# Mutating a minibinder against a DUF6673 protein

The target was a DUF6673 domain-containing protein from Eubacteriales.

Target sequence: MKLTTGRIEIPIERDGENVGSLAFNPNDMAFVDRFYGLIGDFEAKEKEYQEKALALEENTETDSYGIPKNMKERLALLKDICGFLRGRIDYVFGDGVSQKVFGDANTLDMFEQFFDGIAPFIQQARVGKVEKYTGNRAQRRAAKVMK

Starting binder: MNIIYYFLNRILIKILAIFLLIAPNMSPEAKRKILRRLLRALKAIRKIAKEEGDDEDDEEEEEELERLIEMARRLIENPDSDEITKFAEEILSL

The two are predicted to dock like this:
């Protein structure tokens, strides 16, 4: 007896280098449930992070080079947000996934790239063979936003 | 603050769009809840993009955002529409 569970495998390239693959089953109800939990956890944290970011931006003091005096606090907030998102990705997709995909990089744009990158594989797995993902515009937009 | 909030909302709409693609047999009420959250996030992105827009690619993004906002409004009125999958795919192309 041969069984196919619907597991998909996505090759991952970071900065031109193959760093392995990401495997999961988008048809697995446990996966869907964890993904739903990601939405709830994100919504709970978004308000906190928005309030913290606003408070930091209200302080406009700069040093003699024009750098915000609270730059360390701004960087710490970014690291906190990235750590939260990495933890949620590891919960949904598996332990060690965020480290494999992102390495040591901490930018918010990487997380958007991650979800953009898995979308075509999910679409093919769930919608069937006749529909195609068109990613050229998304790729250009992602590259531009990174600047 | 606006750049962090901008990216958080862009990440959120991708998460919500993927959920629309993977979640089976959602009730119309559940679909409306996801769509209203998408609409709110799209409006937040549009607001920030208008405040920060400074080139022709930003104008193209604003036009796409307006179209997606209109789609979201229509889908909230008819959440069982076959167009919900197309909408999610277009969000993921944004």
């Amino acid at each position: 007896m041969k069984l196919t569970t619907g597991r998909i495998e996505i090759p991952i390239e970071r900065d031109g280098e193959n760093v392995g693959s990401l495997a999961f089953n988008p048809n697995d109800m446990a996966f869907v449930d964890r993904f739903y939990g990601l939405i709830g956890d994100f919504e709970a944290k978004e308000k906190e992070y928005q309030e913290k970011a606003l408070a930091l931006e209200e302080n406009t003091e700069t040093d003699s080079y024009g750098i915000p005096k609270n730059m360390k606090e701004r960087l710490a907030l970014l690291k906190d947000i990235c750590g939260f998102l990495r933890g949620r990705i590891d919960y949904v997709f598996g332990d060690g996934v965020s480290q494999k995909v992102f390495g040591d990089a901490n930018t918010l744009d990487m997380f958007e790239q991650f979800f953009d990158g898995i979308a075509p594989f999910i679409q093919q797995a769930r919608v069937g063979k006749v529909e195609k993902y068109t990613g050229n515009r998304a790729q250009r937009r992602a590259a531009k936003v990174m600047k | 603050m606006n750049i962090i909030y901008y990216f958080l909302n862009r990440i959120l709409i991708k998460i919500l769009a993927i959920f629309l693609l993977i979640a089976p047999n959602m009730s119309p009420e559940a679909k409306r809840k996801i769509l209203r959250r998408l609409l709110r996030a799209l409006k937040a992105i549009r607001k920030i993009a208008k405040e920060e827009g400074d080139d022709e690619d930003d104008e193209e993004e604003e036009e796409e955002l307006e179209r997606l906002i209109e789609m979201a409004r229509r889908l909230i009125e008819n959440p069982d529409s076959d167009e919900i999958t197309k909408f999610a795919e277009e969000i993921l192309s944004l």

Every structure and binding verdict here came from computation, not measurement.

## Design 1: p.Leu12Val + p.Asp57Ser + p.Glu60Asp

In the starting binder, the first parent, Leu12 of helix 1 lay against the target's Phe42. Asp57 and Glu60, in helix 3, had no lasting contact with the target.

The predicted verdict was neutral for binding, so the parent stayed. Val12 still reached Phe42, suggesting that a smaller hydrophobic side chain sufficed for that contact. Ser57 and Asp60 remained uninvolved.

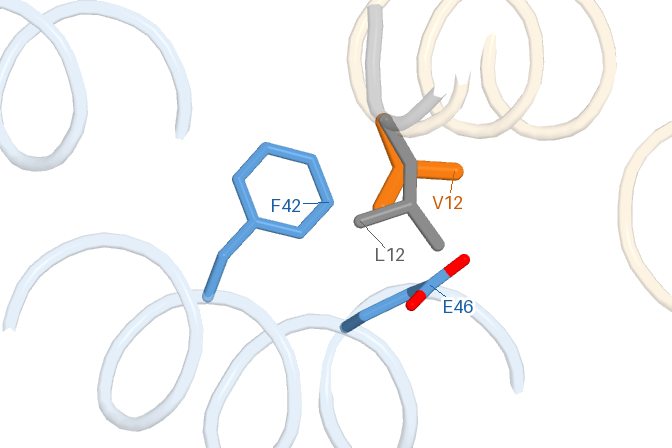
The p.Leu12Val mutation near target Phe42 and Glu46, with the old side chain gray, the new one orange and target residues blue. Here and below, any dashes link polar atoms that lie close in one sampled model; the text goes by what most predictions agree on, which may be fewer bonds.

## Design 2: p.Met1Ser + p.Leu12Lys + p.Asp57Glu

The binder's Met1 rested on the target's Glu57 and Leu12 on its Phe42, while binder Asp57 was free of the interface.

Set against the parent, this design was predicted to bind far better, and it became the new parent. Lys12 kept the Phe42 contact and formed a salt bridge to target Glu46, which binder Arg37 gave up. Ser1 only grazed the target, and binder Glu57 made no lasting contact. Lysine can lay its hydrocarbon stem on a ring while its charged tip reaches an acid, a plausible source of the gain, although no design isolated it.

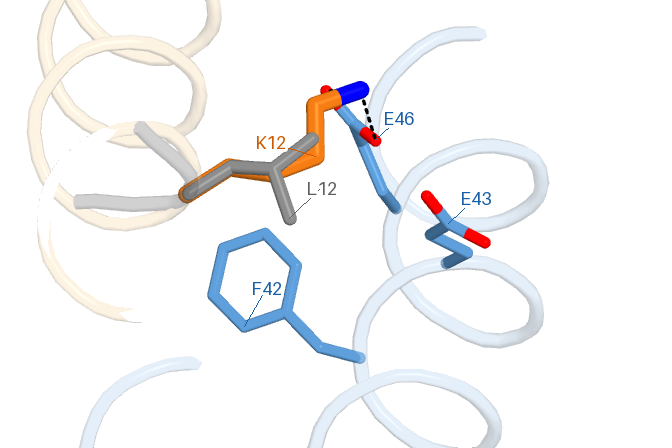
The p.Leu12Lys mutation with target Phe42, Glu43 and Glu46.

## Design 3: p.Ile4Met + p.Ile11Val + p.Arg37Tyr

The binder's Ile4 touched target Leu77, Ile81 and Leu108, and its Ile11 touched Phe42, Phe111, Glu112 and Phe115. Arg37, in helix 2, paired with target Glu43.

By the model's reckoning, this design bound about as well as the parent, which was kept. The binder shifted, Met4 lost Ile81 and Val11 lost Phe42. Tyr37 lay against Ile39 and Glu43, so the salt bridge at that position appeared dispensable.

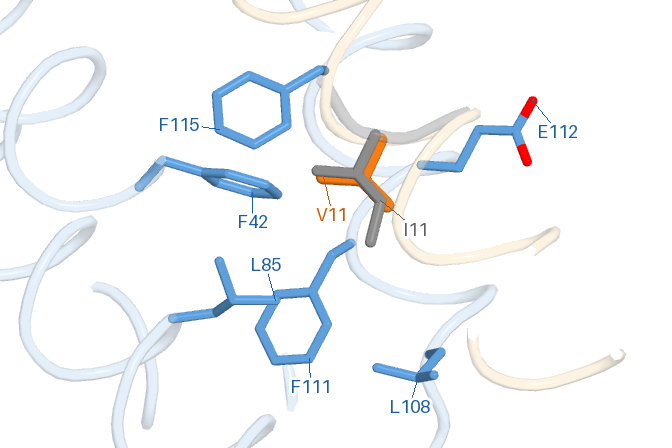
The p.Ile11Val mutation among target Phe42, Leu85, Leu108, Phe111, Glu112 and Phe115.

## Design 4: p.Ile4Phe + p.Leu16Phe + p.Ile22Phe

Along helix 1, Ile4 met the target's Leu77, Ile81 and Leu108, Leu16 met its Ile39, and Ile22 met its Phe31, Val32, Phe35 and Ile122.

There was reason to expect weaker binding, and the mutations were dropped. Yet the rings reached new partners: Phe4 added Ala53, Arg74 and Leu78 while losing Ile81, Phe16 added Glu43, and Phe22 added Pro26 and a backbone hydrogen bond to Arg126. These contacts did not explain the decline.

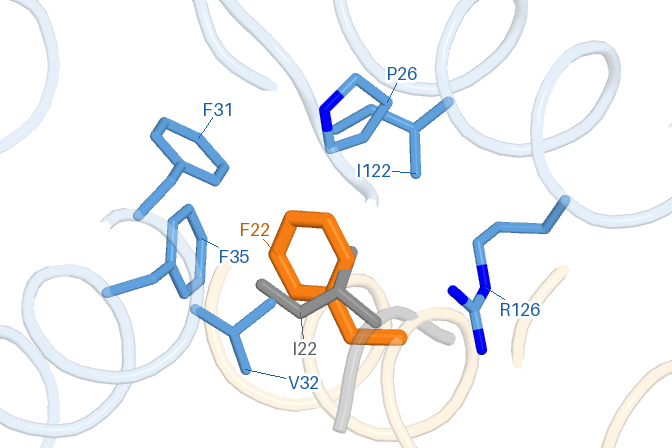
The p.Ile22Phe mutation with target Pro26, Phe31, Val32, Phe35, Ile122 and Arg126.

## Design 5: p.Phe7Tyr + p.Asn9His + p.Lys14Glu

The binder's Phe7 lay on target Leu108 and Asp109, Asn9 brushed Glu46, and Lys14 formed salt bridges with Glu112 and Asp116.

The computed effect on binding was neutral, leaving the parent in place. Tyr7 kept the same partners, and His9 hydrogen-bonded to target Gln50. Glu14 put a negative charge beside the target's acids. Either the Lys14 salt bridges were worth little, or the accompanying mutations offset their loss.

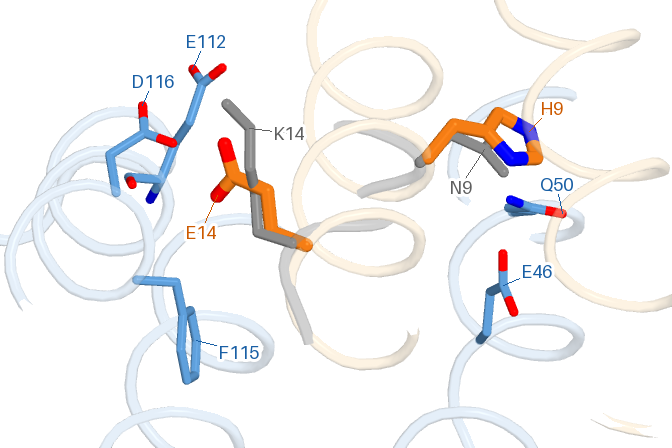
The p.Lys14Glu and p.Asn9His mutations with target Glu46, Gln50, Glu112, Phe115 and Asp116.

## Design 6: p.Phe19Trp + p.Ile22Thr + p.Leu92Asp

The binder's Phe19 covered target Phe35, Tyr36 and Ile39, next to Ile22 in its hydrophobic patch. Leu92, in helix 4, touched target Ala119.

Predicted binding proved far inferior to that of the parent, which stayed. The binder shifted, Trp19 lost Phe35, and Thr22 lost Phe31, Val32 and Phe35 while contacting Ile122 and Arg126. Asp92 sat against the target's like-charged Asp116. Lost hydrophobic packing and charge repulsion could both have contributed.

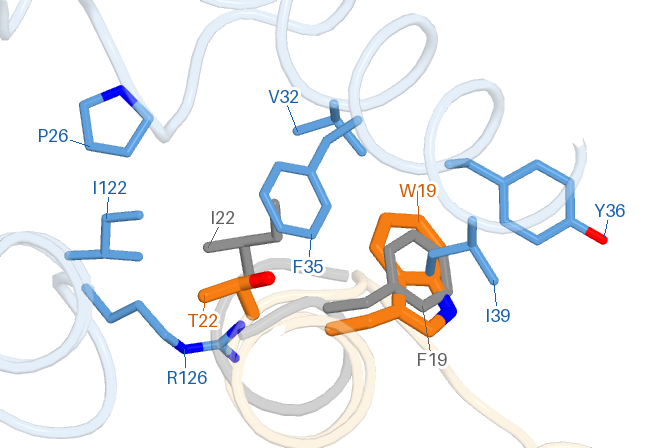
The p.Ile22Thr and p.Phe19Trp mutations with target Pro26, Val32, Phe35, Tyr36, Ile39, Ile122 and Arg126.

## Design 7: p.Leu16Ile + p.Leu21Asn + p.Glu89Asn

The binder's Leu16 touched target Ile39, Leu21 made a backbone hydrogen bond to Arg126, and Glu89, in helix 4, leaned on Gln123.

The model rated this design about as good a binder as the parent, and it was not adopted. Ile16 kept Ile39, Asn21 only skimmed the target, and Asn89 hydrogen-bonded to Gln123. These positions seemed to tolerate modest changes.

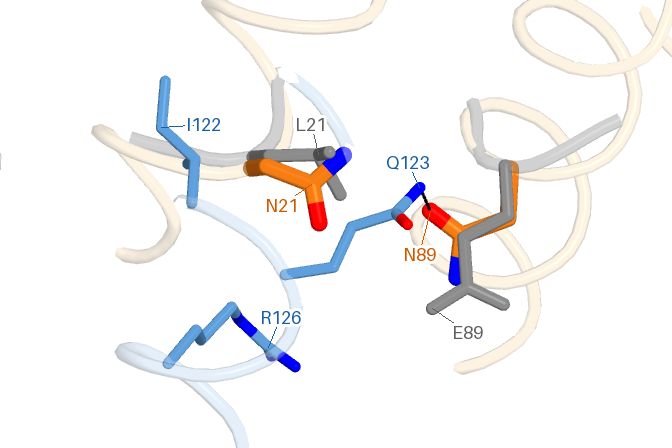
The p.Leu21Asn and p.Glu89Asn mutations near target Ile122, Gln123 and Arg126.

## Design 8: p.Ile3Phe + p.Ile15Leu + p.Ile22Leu

The binder's Ile3 grazed target Glu57. Ile15 nestled among target Phe35, Leu38, Phe42 and Phe115, and Ile22 against Phe31, Val32, Phe35 and Ile122.

These mutations were expected to weaken binding greatly and were discarded. The binder docked differently, with Leu15 on Phe42, Leu85 and Leu108, Leu22 far from its old site near Leu77 and Leu78, and Phe3 hardly engaged. Leucine matches isoleucine in size but branches farther from the backbone, which may have mattered in the enclosed site at 15.

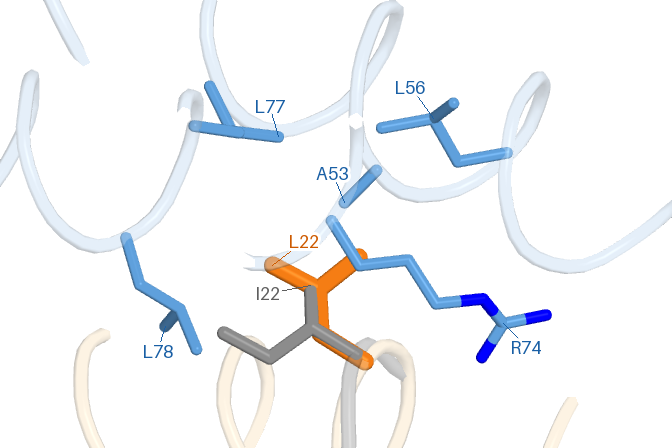
The p.Ile22Leu mutation near target Ala53, Leu56, Arg74, Leu77 and Leu78, with the old binder overlaid on the new pose.

## Design 9: p.Ile11Leu + p.Lys12Ala + p.Ile18Leu

The binder's Ile11 lay among target Phe42, Phe111, Glu112 and Phe115, Lys12 spanned Phe42 and Glu46, and Ile18 touched Phe35, Phe115 and Ile118.

The predicted verdict was destabilizing for binding, so the parent stood. In a different pose, Leu11 met Ile39, Phe42 and Phe115, Leu18 moved to Phe42 and Tyr49, and Ala12 scarcely reached the target. The lost salt bridge or the altered branching might have unseated helix 1.

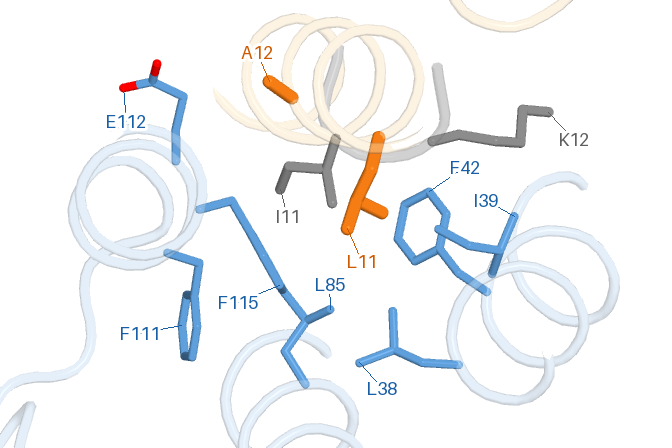
The p.Ile11Leu and p.Lys12Ala mutations with target Leu38, Ile39, Phe42, Leu85, Phe111, Glu112 and Phe115.

## Design 10: p.Ile11Val + p.Lys12Arg + p.Ile15Phe

The binder's Ile11, Lys12 and Ile15 all converged on target Phe42, with Lys12 also paired to Glu46.

Compared with the parent, this design had far poorer predicted binding and was set aside. Val11 lost Phe42 and Glu112, Arg12 preserved the salt bridge, and Phe15 added Ile39. Since Val11 had been tolerated in design 3, a poor fit of the ring at 15 was the likeliest cause, though Arg12 could not be excluded.

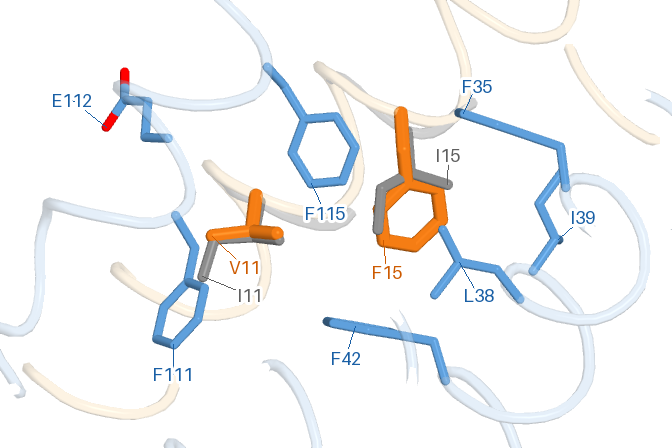
The p.Ile15Phe and p.Ile11Val mutations among target Phe35, Leu38, Ile39, Phe42, Phe111, Glu112 and Phe115.

## Design 11: p.Leu16Ala + p.Leu21Phe + p.Glu89Asp

The binder's Leu16 touched target Ile39, the Leu21 backbone bonded to Arg126, and Glu89 rested on Gln123.

By the model's estimate, binding roughly matched the parent's, and nothing was carried forward. Ala16 lost contact, Phe21 kept the backbone bond and added Gln123, and Asp89 hydrogen-bonded to Gln123. A sizeable side chain at 16 therefore seemed unnecessary.

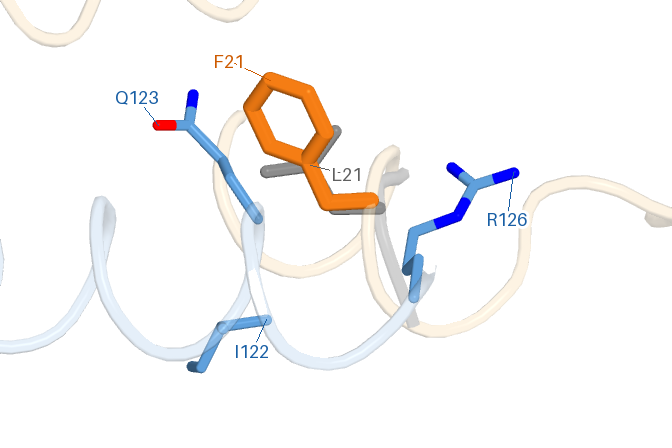
The p.Leu21Phe mutation beside target Ile122, Gln123 and Arg126.

## Design 12: p.Tyr5His + p.Leu8Glu + p.Lys14Arg

The binder's Tyr5 lay on target Gln50 and Leu8 on Phe42, while Lys14 bridged Glu112 and Asp116.

The calculations pointed to weaker binding, so the parent remained. His5 kept Gln50, and Arg14 added Phe115 but held a salt bridge only to Asp116. Glu8 sat between Phe42 and the like-charged Glu46. Because position 14 had tolerated even charge reversal, this acid on a hydrophobic contact was the stronger suspect.

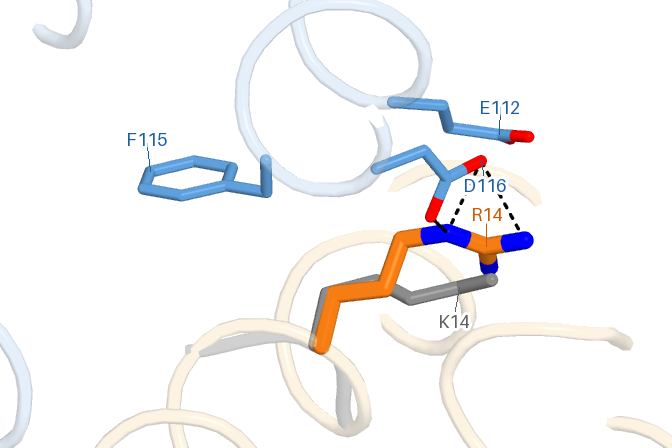
The p.Lys14Arg mutation with target Glu112, Phe115 and Asp116.

## Design 13: p.Arg10Tyr + p.Ile15Trp + p.Leu16Tyr

The binder's Arg10 paired with target Glu112, Ile15 filled the site around Phe35, Leu38, Phe42 and Phe115, and Leu16 touched Ile39.

The modelled effect on binding was strongly destabilizing, and the design was dropped. Tyr10 touched Glu112 without a salt bridge, Trp15 extended to Arg88, and Tyr16 hydrogen-bonded to Glu43. Binder Lys12 lost its packing against Glu46. As in design 10, a ring at 15 may have disturbed the seating of helix 1.

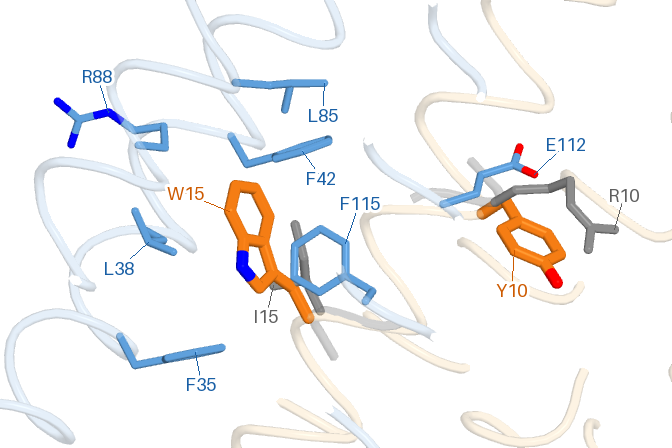
The p.Ile15Trp and p.Arg10Tyr mutations with target Phe35, Leu38, Phe42, Leu85, Arg88, Glu112 and Phe115.

## Design 14: p.Ile18Leu + p.Phe19Glu + p.Glu89Val

The binder's Ile18 and Phe19 shared target Phe35, with Ile18 also on Phe115 and Ile118, and Phe19 on Tyr36 and Ile39. Glu89 touched target Gln123.

Against the parent, predicted binding was inferior, and the mutations went no further. The binder relocated, placing Leu18 on Tyr49, Glu19 on Leu108 and Val89 on Leu54. A carboxylate would be costly to bury in the hydrophobic patch that Phe19 had covered, although Leu18 had also accompanied a changed pose before.

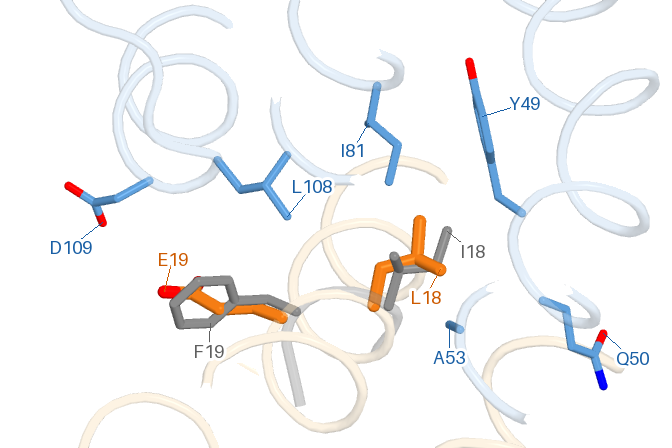
The p.Ile18Leu and p.Phe19Glu mutations near target Tyr49, Gln50, Ala53, Ile81, Leu108 and Asp109, with the old binder overlaid on the new pose.

## Design 15: p.Tyr5Val + p.Ile22Leu + p.Leu92Phe

The binder's Tyr5 touched target Gln50, Ile22 lay on Phe31, Val32, Phe35 and Ile122, and Leu92 met Ala119.

The model judged this design a stronger binder, and it replaced the parent. Val5 added Leu54, Leu22 traded Val32 for Pro26, and Phe92 stayed on Ala119. Better hydrophobic fit at the interface's edges may have helped, but the credit could not be divided. Leu22 was also present in design 8, which cast further suspicion on the other mutations there.

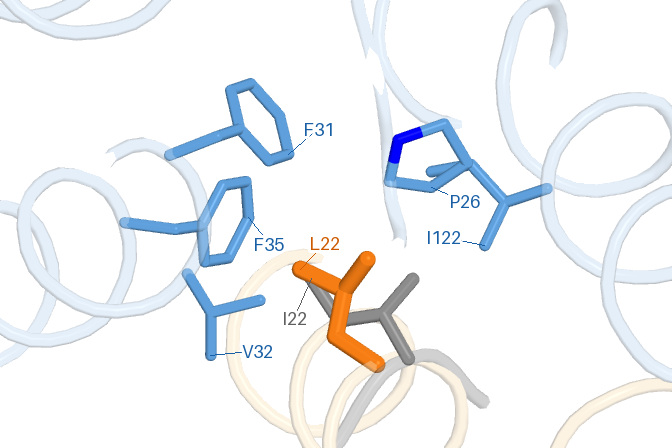
The p.Ile22Leu mutation with target Pro26, Phe31, Val32, Phe35 and Ile122.

## Design 16: p.Ile11Met + p.Phe19Leu + p.Glu89Arg

In the new parent, Ile11 touched target Phe42, Phe111 and Phe115, Phe19 covered Phe35, Tyr36 and Ile39, and Glu89 hydrogen-bonded to Gln123.

Weaker binding was expected from these mutations, and they were not kept. In another pose, Met11 met Leu38, Phe42 and Phe115, Leu19 moved to Leu108, and Arg89 paired with target Glu58. Hydrophobicity alone may not have sufficed at 19, though either companion mutation could have driven the move.

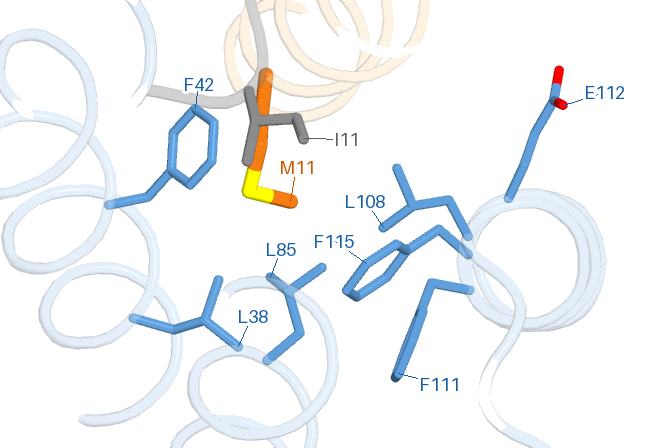
The p.Ile11Met mutation with target Leu38, Phe42, Leu85, Leu108, Phe111, Glu112 and Phe115.

## Design 17: p.Ile11Val + p.Glu64Val + p.Leu94Phe

The binder's Ile11 sat against target Phe42, Phe111 and Phe115. Glu64, in helix 3, and the terminal Leu94 had no lasting partners on the target.

The prediction was neutral for binding, and the parent stayed. Val11 lost Phe111, which binder Phe7 picked up, while Val64 and Phe94 remained uninvolved. Valine shares isoleucine's beta branching, perhaps explaining why it was again tolerated.

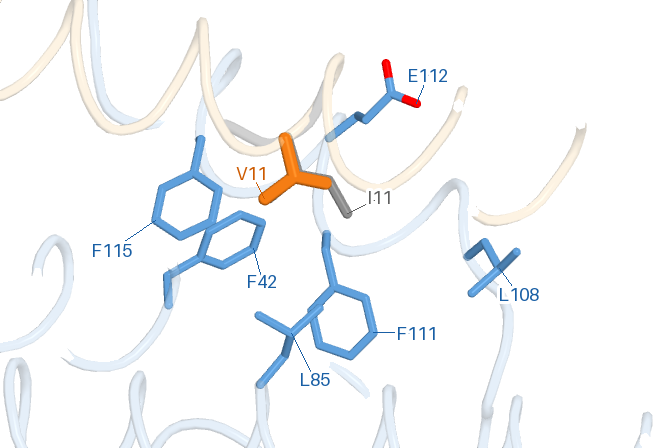
The p.Ile11Val mutation with target Phe42, Leu85, Leu108, Phe111, Glu112 and Phe115.

## Design 18: p.Ile11Leu + p.Phe19Glu + p.Glu64Leu

The binder's Ile11 met target Phe42, Phe111 and Phe115, and Phe19 met Phe35, Tyr36 and Ile39. Glu64 was outside the interface.

Computed binding fell below that of the parent, which was retained. The pose changed, with Leu11 still on Phe42 and Phe115, Glu19 only brushing Leu108 and Asp109, and Leu64 unengaged. Losing the ring at 19 was again a likely cause, though Leu11 may have contributed.

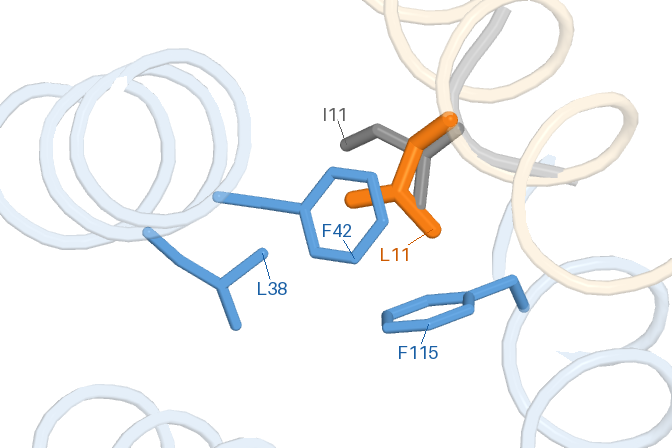
The p.Ile11Leu mutation near target Leu38, Phe42 and Phe115, with the old binder overlaid on the new pose.

## The final binder

Design 15 was the best overall, with a confidently modelled interface and far better predicted binding than the start. It carried p.Met1Ser + p.Tyr5Val + p.Leu12Lys + p.Ile22Leu + p.Asp57Glu + p.Leu92Phe.

Final sequence: SNIIVYFLNRIKIKILAIFLLLAPNMSPEAKRKILRRLLRALKAIRKIAKEEGDDEEDEEEEEELERLIEMARRLIENPDSDEITKFAEEIFSL

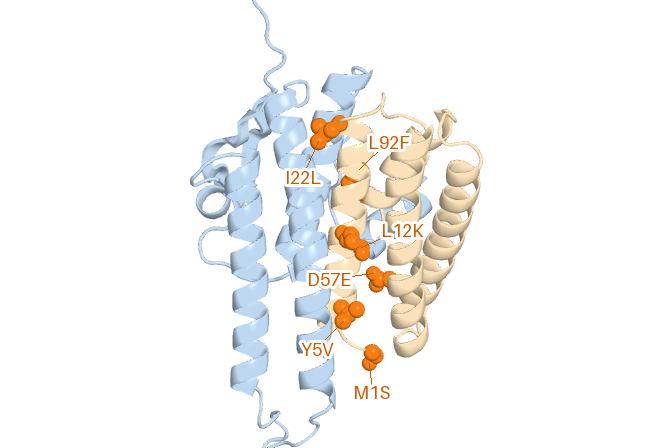
The final complex, with the target pale blue, the binder pale orange and side chains that differ from the start as orange spheres.

## What this target wanted

The predictions favored a helix laid along the target's hydrophobic surface around Phe35, Ile39, Phe42 and Phe115. On the binder, they favored isoleucine or valine at 11, isoleucine at 15 and 18, phenylalanine at 19, and leucine or isoleucine at 22. Every design altering 15, 18 or 19 fared worse, though always with other mutations present.

Around that core, the preferred designs had Lys12 reaching across target Phe42 to Glu46, with hydrophobic binder residues at 5, 8 and 92. Binder positions 14, 21, 37 and 89 and the tested sites in helix 3 appeared more forgiving, as did 16 with nonaromatic side chains.

The predictions argued against rings at binder position 15, acids at 8, 19 or 92, and adding bulk merely to touch more of the target.